# Nanobody replacements against Catellatospora matrixin

The target is matrixin from Catellatospora, possibly a single domain of it.

Target sequence: MALPAFSVKPYDYNSLWQVPMDRALSAWNVTPTPVWITKSSSAKSIIVAQQYPGKTWFGLYTPHGSKPDRYFDIKLNSLEISKATTNFDKFVQYNLVHELGHALSLIDNPVTSQVSIMKYGVDFNLYYVPQQYDINDVNNYYN

Starting nanobody, numbered sequentially along the chain: DVQLVESGGGLVQPGGSLRLSCAASESIFKGNTMAWYRQGPGEQRELVAVITSRGFTYYADSVKGRFTISRDNAKNMVYLLMSNLRPEDTAVYYCNRKGGEPWGQGTQVTVSS

Structure prediction before any mutation:
């Protein structure tokens, strides 16, 4: 996104999905960064959790438009997420925190020895919120 | 010791204006995104306005167009210019770095006829 302050269209799920999805937004919003993610019925950006048969990804960020008018969709694959773990709420939160990282211009697999929610293979039972590396990366881009 | 001091609050009529000030320690202020929050009686503290270290600003929808956040990096000061005040703006106003603790005592703003 051109700015770290943006809105997503309100989503309304049962508590199994709603709670960890809302925690993911809060996890970014409480960071010491200019990030401010809100919900607005007029927003173009969406976050959707649904089944995507034949797809193997857990989450997918897709940018639309161009800066400064960029918007996105984030798809959470409920089929693959539900198969992957019994620690469902942390895995949903981790996946959405990770995909929101892409909305904040973060890239996959940064070259660092530090923990980052953008690295593949991170232990999501321990690391399901932005880490100091991610916070610094967002601040370098937007602060 | 004292790291955040909010001031400039008071009693004002609807449609009136106030300018809030925040003196912050260098460790809280320097290089950080700064913010104003407010808390009404029995309510949760809510984010009102944000200013990045580079000076980009963001506002809650409820105050957009009426409030202006600014900073003086030389003095470690943050300001909130409030205009066209409404009774629903009545709250204790706090400043901090975004996501920071501890909090100052805040400054009371009361909008009443």
């Amino acid at each position: 996104m051109a700015l770290p302050a943006f809105s997503v269209k309100p989503y309304d799920y049962n508590s199994l999905w709603q709670v960890p999805m809302d925690r993911a937004l809060s996890a970014w919003n409480v960071t010491p960064t200019p990030v401010w993610i809100t919900k607005s019925s007029s927003a173009k950006s969406i976050i959707v959790a649904q089944q995507y048969p034949g797809k193997t990804w857990f989450g997918l960020y897709t940018p639309h438009g161009s800066k400064p008018d960029r918007y996105f969709d984030i798809k959470l694959n409920s089929l693959e997420i539900s198969k992957a773990t019994t620690n469902f709420d942390k895995f949903v939160q981790y996946n959405l925190v990770h995909e929101l990282g892409h909305a904040l211009s973060l890239i996959d697999n940064p070259v660092t020895s530090q923990v980052s929610i953008m690295k593949y293979g991170v232990d999501f039972n321990l690391y399901y919120v932005p880490q100091q590396y991610d916070i610094n990366d967002v601040n370098n881009y937007y602060n | 010791d004292v790291q955040l001091v909010e001031s400039g609050g008071g009693l004002v009529q609807p449609g009136g204006s106030l300018r809030l000030s925040c003196a912050a320690s260098e460790s809280i202020f320097k290089g950080n995104t700064m913010a104003w929050y407010r808390q009404g009686p029995g309510e949760q503290r809510e984010l009102v306005a944000v200013i990045t270290s580079r000076g980009f600003t963001y506002y809650a929808d409820s105050v957009k167009g009426r409030f202006t956040i600014s900073r003086d990096n030389a003095k470690n000061m943050v300001y909130l210019l409030m205009s066209n005040l409404r009774p629903e703006d009545t709250a204790v106003y706090y400043c901090n770095r975004k996501g920071g603790e501890p909090w100052g005592q805040g400054t009371q703003v009361t909008v009443s006829s």

Every structure and change in binding described here is computed from modelled interfaces, not measured.

## K to L at position 98

The binder's K98, in CDR3, hydrogen-bonds to the backbone of target N29, T31, T33 and V35 and rests against target T33. Judged against the parent (the best design so far, here the starting nanobody), the leucine variant's predicted hold is far looser.

No reliable bound arrangement emerges. Lysine's amine can donate hydrogen bonds to backbone carbonyls and leucine's side chain cannot, so the replacement probably removes an anchor.

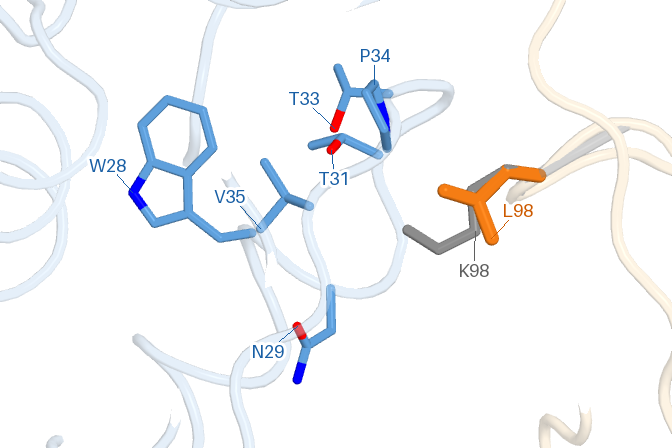
K to L at position 98, overlaid on the parent's pose near target N29, T31, T33 and V35, with the old side chain gray, the new one orange and target residues blue. Dashes in these pictures mark polar contacts in a single prediction; the text goes by what most predictions agree on, which may be fewer bonds.

## R to V at position 54

In CDR2, the binder's R54 hydrogen-bonds to the backbone of target Y141 and N143 and lies against N143, the last residue of the target chain. The valine variant is predicted to associate less readily than the parent.

Valine only grazes N143, and the neighboring binder S53 loses its hydrogen bond to that residue's backbone. A short nonpolar group apparently cannot replace arginine's reach and donors.

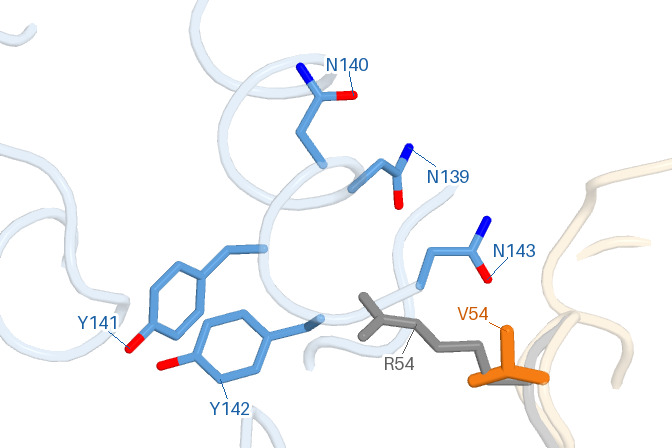
R to V at position 54, beside target Y141, Y142 and N143.

## G to A at position 99

The binder's G99, in CDR3, has only glancing contact with target V30 and T31. With alanine, the binder is expected to rank below the parent.

The added methyl sits against target T31 and P32, yet the extra contact brings no benefit. Glycine's small size or backbone freedom may help the adjacent binder K98 settle into place.

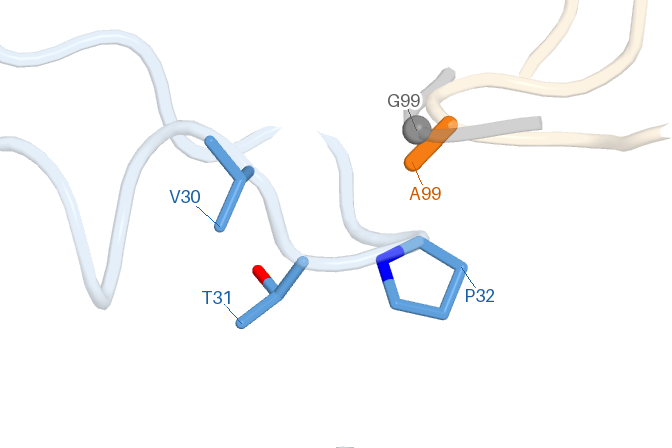
G to A at position 99, with target V30, T31 and P32.

## T to V at position 33, F to V at position 56 and Y to K at position 58

The binder's T33, in CDR1, contacts target T33 and P34 and hydrogen-bonds to N143. In CDR2, its F56 has no consistent partner, while its Y58 lies against target L3, P4, A5 and W36. The triple variant's modelled hold is firmer than the parent's, and it becomes the new parent.

Binder V33 packs against target T33, P34 and N143 without the hydrogen bond. V56 reaches target L3, and K58 keeps L3, A5 and W36 but leaves P4. Binder K98 also picks up target P32. Better nonpolar packing may contribute, but this trial cannot credit any single replacement.

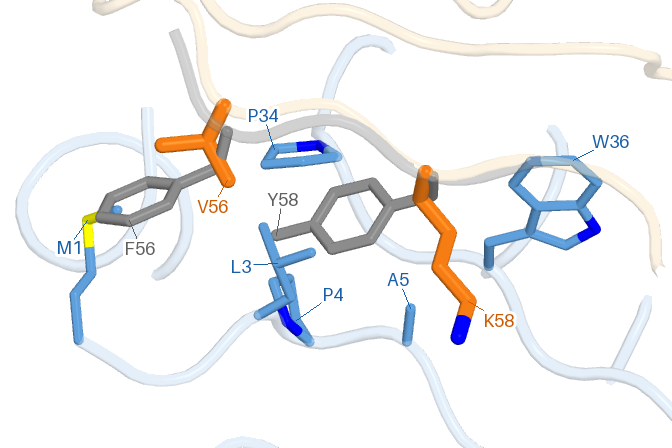
Y to K at position 58 and F to V at position 56, near target L3, P4, A5 and W36.

## V to S at position 33

The binder's V33 sits against target T33, P34 and N143. The serine variant is computed to associate less readily than the parent.

Serine keeps P34 and hydrogen-bonds to N143, but leaves target T33. Binder V50 gains contact with target P34, and binder R54 a bond to the target's N140 backbone. Binder K98 shifts from target P32 to T33 and loses its bond to the T31 backbone. Valine's nonpolar bulk seems worth more here than a hydroxyl.

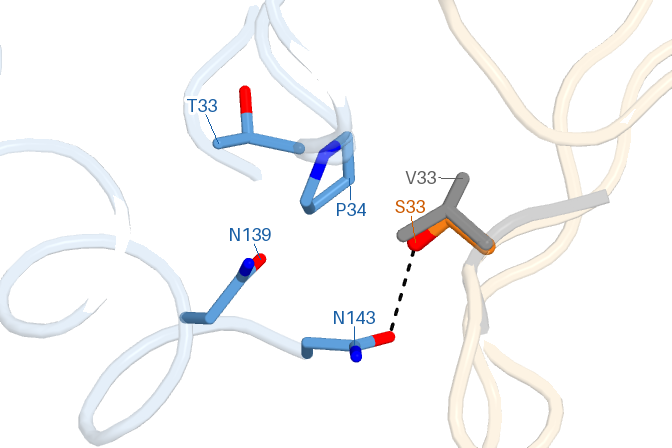
V to S at position 33, facing target T33, P34 and N143.

## K to N at position 98

The binder's K98 bonds to the backbone of target N29, T31, T33 and V35 and now leans on P32. With asparagine, the binder's predicted standing falls far below the parent's.

The model cannot place the variant confidently. Asparagine can donate hydrogen bonds, but it is short and neutral, so the site probably needs lysine's length or charge as well as polarity.

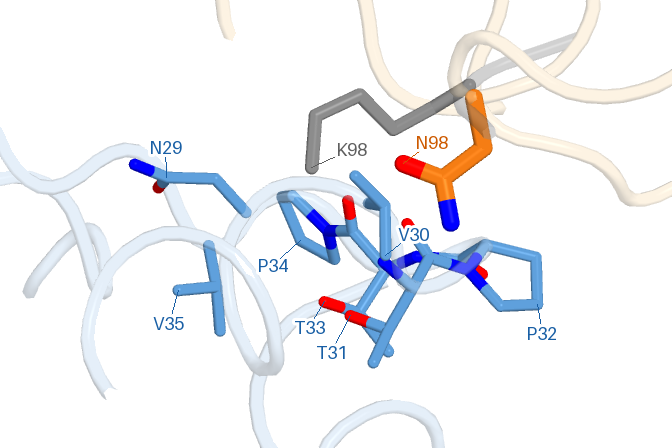
K to N at position 98, overlaid on the parent's pose beside target N29 through V35.

## R to Y at position 54

In this parent, binder R54 bonds to the backbone of target Y142 and N143 and rests on N143. The tyrosine variant's predicted hold is looser than the parent's.

The ring still lies against N143, but the backbone bonds disappear. Bulk and a hydroxyl appear to be a poor substitute for arginine's flexible, charged end.

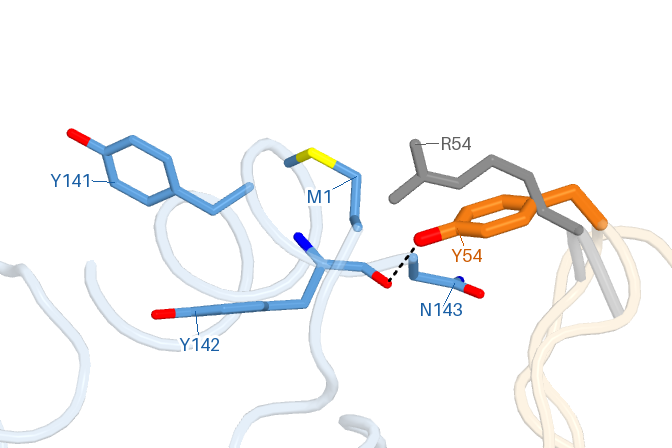
R to Y at position 54, near target Y141, Y142 and N143.

## V to L at position 50

The binder's V50, in CDR2, contacts target W36. The leucine variant is expected to associate more readily than the parent and takes its place.

Leucine keeps W36 and extends to target P34. Its extra carbon probably fills space between the tryptophan and proline rings, a surface well suited to an aliphatic side chain.

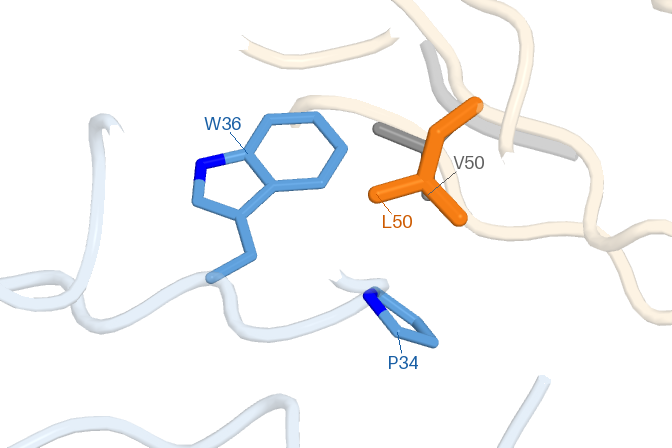
V to L at position 50, with target P34 and W36.

## G to R at position 99

The binder's G99 just brushes target V30 and T31. With arginine, the binder is predicted to rank far below the parent.

Arginine presses against both residues but forms no hydrogen bond to them. Alanine also adds contact and fares worse here, and the larger penalty for arginine suggests that this position tolerates bulk poorly.

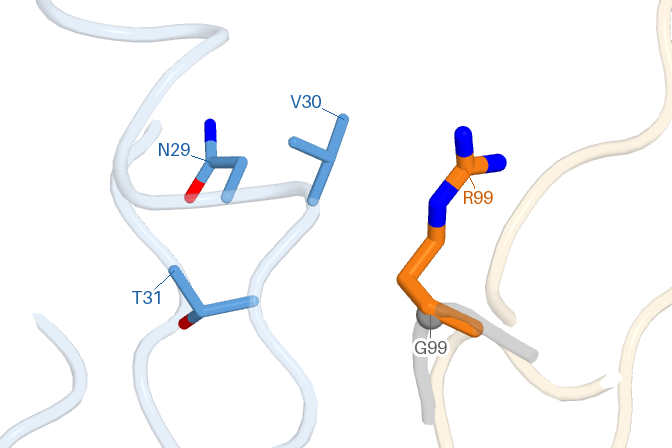
G to R at position 99, next to target N29, V30 and T31.

## K to E at position 58

The binder's K58 lies against target A5 and W36. Judged against the parent, the glutamate variant's computed hold is firmer, and the replacement is carried forward.

Glutamate touches the same residues and gains no salt bridge, so the contacts do not explain the improvement. Lysine's positive charge may simply be a poor match for this spot.

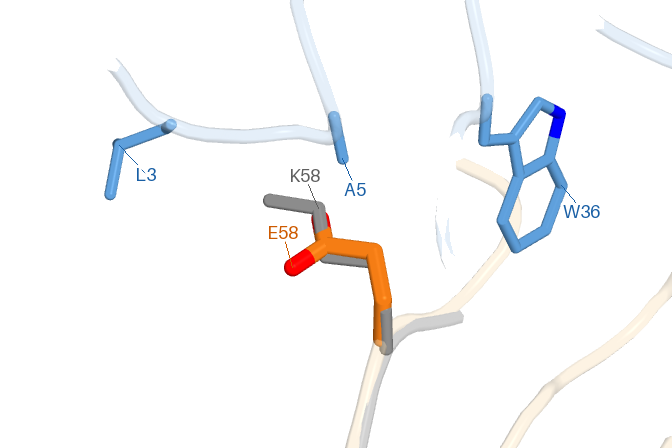
K to E at position 58, beside target L3, A5 and W36.

## Y to L at position 59

The binder's Y59, in CDR2, only skims target W36. The leucine variant is predicted to associate about as readily as the parent, which is retained.

Leucine's contact with W36 is just as faint. This side chain probably contributes little to the interface.

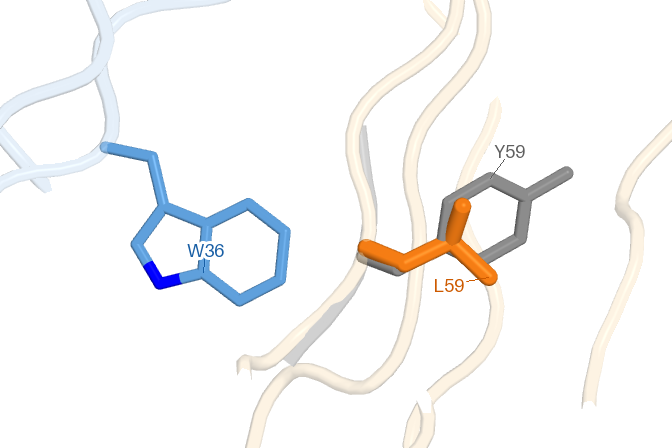
Y to L at position 59, near target W36.

## T to R at position 52

The binder's T52, in CDR2, nestles against target P34 and N143. With arginine, the binder is expected to rank far below the parent.

Arginine contacts target P4 and P34 and bonds to the Y142 backbone, but CDR1 pays for it. Binder G31 loses its backbone bond to target N143, and binder V33 loses touch with target T33 and N143. The long side chain seems to disrupt a snug fit.

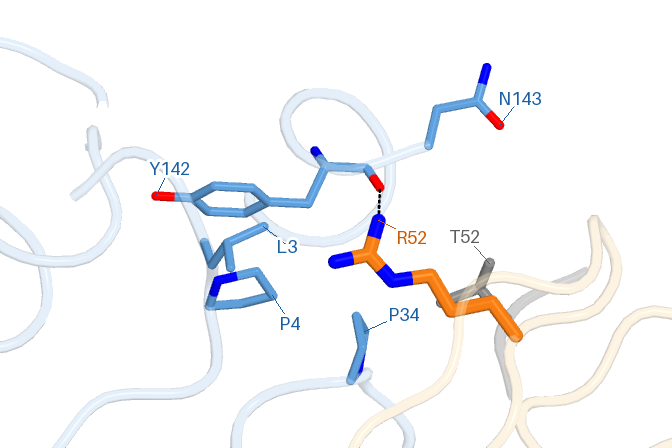
T to R at position 52, among target P4, P34, Y142 and N143.

## V to T at position 33

The binder's V33 contacts target T33, P34 and N143, and this replacement restores the starting residue. The variant's modelled hold is looser than the parent's.

Threonine keeps P34 and hydrogen-bonds to N143 through both backbone and side chain, but leaves target T33. Binder S53 loses a bond to N143, and binder K98 again trades target P32 for T33. Threonine and valine are similar in shape, so this result, like serine's, points to a preference for a nonpolar group.

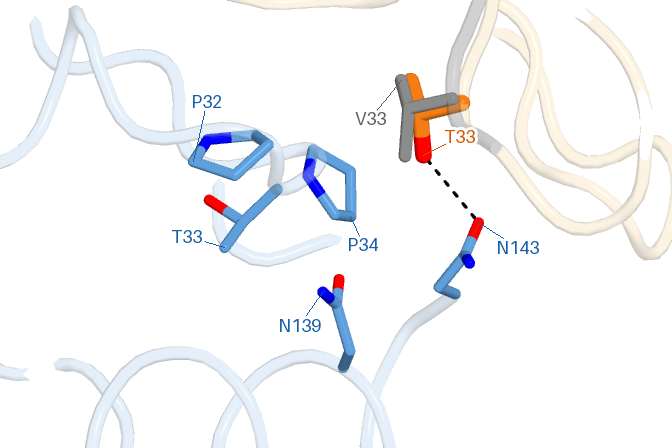
V to T at position 33, with target P32, T33, P34 and N143.

## G to D at position 31

The binder's G31, in CDR1, hydrogen-bonds through its backbone to target N143. The aspartate variant is computed to associate about as readily as the parent, so glycine stays.

The bond survives and the carboxylate finds no partner. A contact made by the backbone probably leaves some freedom in the choice of side chain.

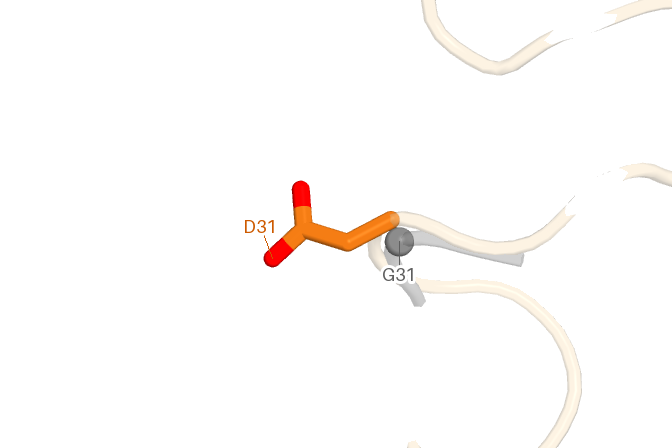
A close-up of G to D at position 31, with no target residue near enough to draw.

## R to L at position 54

The binder's R54 bonds to the backbone of target Y141 and N143 and packs against N143. With leucine, the binder's predicted rank is far below the parent's.

Leucine makes only faint contact with target M1 and N143, and binder T52 loses N143. As with valine and tyrosine, the loss of arginine's backbone bonds is the likely cause.

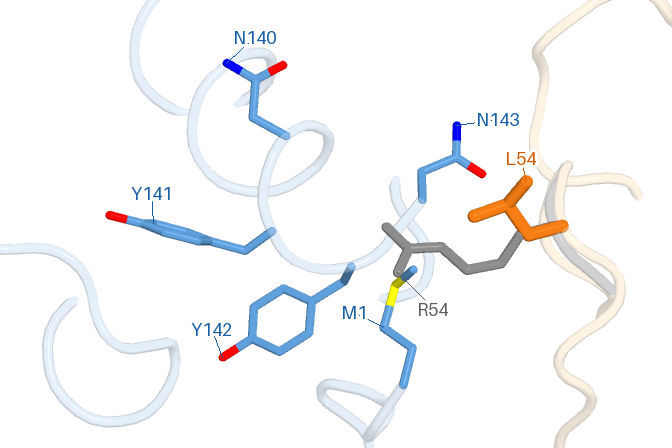
R to L at position 54, near target M1, Y141 and N143.

## N to Y at position 32, L to G at position 50 and R to K at position 54

The binder's N32, in CDR1, grazes target N143. Its L50 covers target P34 and W36, and its R54 bonds to the backbone of target Y141 and N143. The triple variant's predicted hold is far looser than the parent's.

No dependable pose is found. Glycine removes leucine's packing, tyrosine adds bulk, and lysine keeps the charge with fewer donors. Any of these could matter, so whether lysine alone could replace arginine remains open.

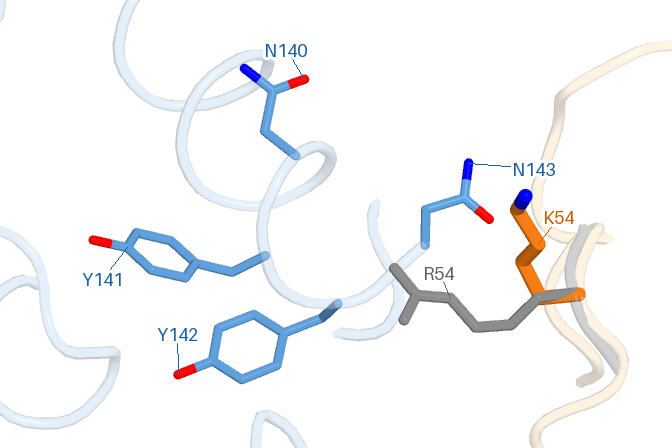
R to K at position 54, overlaid on the parent's pose beside target N140 through N143.

## T to K at position 52, R to Y at position 54 and G to S at position 99

The binder's T52 contacts target P34 and N143, its R54 bonds to the backbone of target Y141 and N143, and its G99 skims target V30 and T31. This variant is expected to associate far less readily than the parent.

Its placement on the target is uncertain. Tyrosine at 54 is unfavorable alone, as are other enlargements at 52 and 99. The penalties may add up, though their shares cannot be separated.

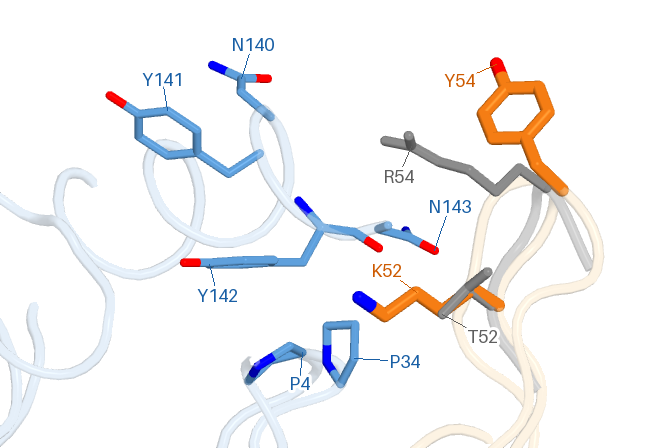
T to K at position 52 and R to Y at position 54, overlaid on the parent's pose near target P34, Y141 and N143.

## E to I at position 58

The binder's E58 rests on target A5 and W36. With isoleucine, the binder is predicted to rank alongside the parent, and glutamate is kept.

Isoleucine holds both contacts and adds target P4. Since a neutral residue does about as well, glutamate's earlier gain may owe more to removing lysine than to adding negative charge.

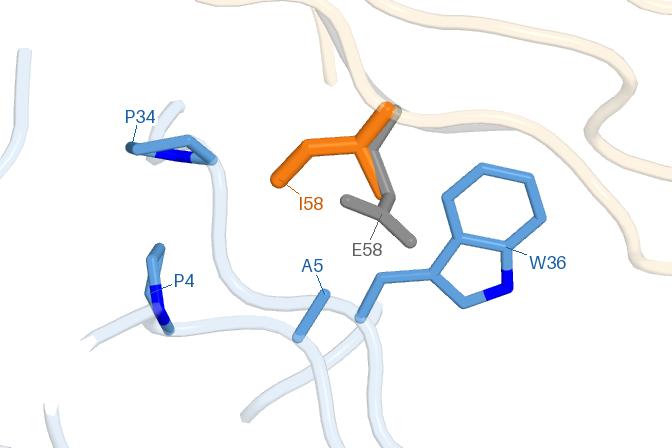
E to I at position 58, against target P4, A5 and W36.

## The best design

The best design carries T to V at position 33, V to L at position 50, F to V at position 56 and Y to E at position 58. It has a confidently modelled interface and is predicted to bind far better than the starting nanobody.

Final sequence: DVQLVESGGGLVQPGGSLRLSCAASESIFKGNVMAWYRQGPGEQRELVALITSRGVTEYADSVKGRFTISRDNAKNMVYLLMSNLRPEDTAVYYCNRKGGEPWGQGTQVTVSS

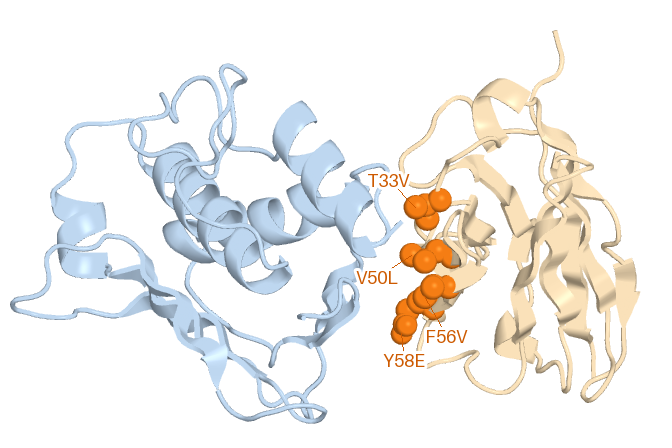
The final complex, with the target pale blue, the binder pale orange and side chains that differ from the start as orange spheres.

## What this target wants from a binder

The predictions favor long, positively charged donors aimed at exposed target backbone. Binder K98 serves the stretch from target N29 to V35, and binder R54 serves target Y141 and N143, supported by bonds to N143 from binder G31 and S53.

Around target P34 and W36, they favor well-fitted nonpolar groups: valine at binder position 33 and leucine at 50, with framework L47 and A60 also meeting W36. Glutamate and isoleucine do about equally well at binder position 58, where lysine is less suitable. Positions 31 and 59 each tolerate the replacement tried, and the contribution of V56 is never isolated.

The predictions argue against replacing the binder's K98 or R54, putting a hydroxyl at 33, or enlarging T52 or G99. New contacts tend not to pay when they disturb those already in place.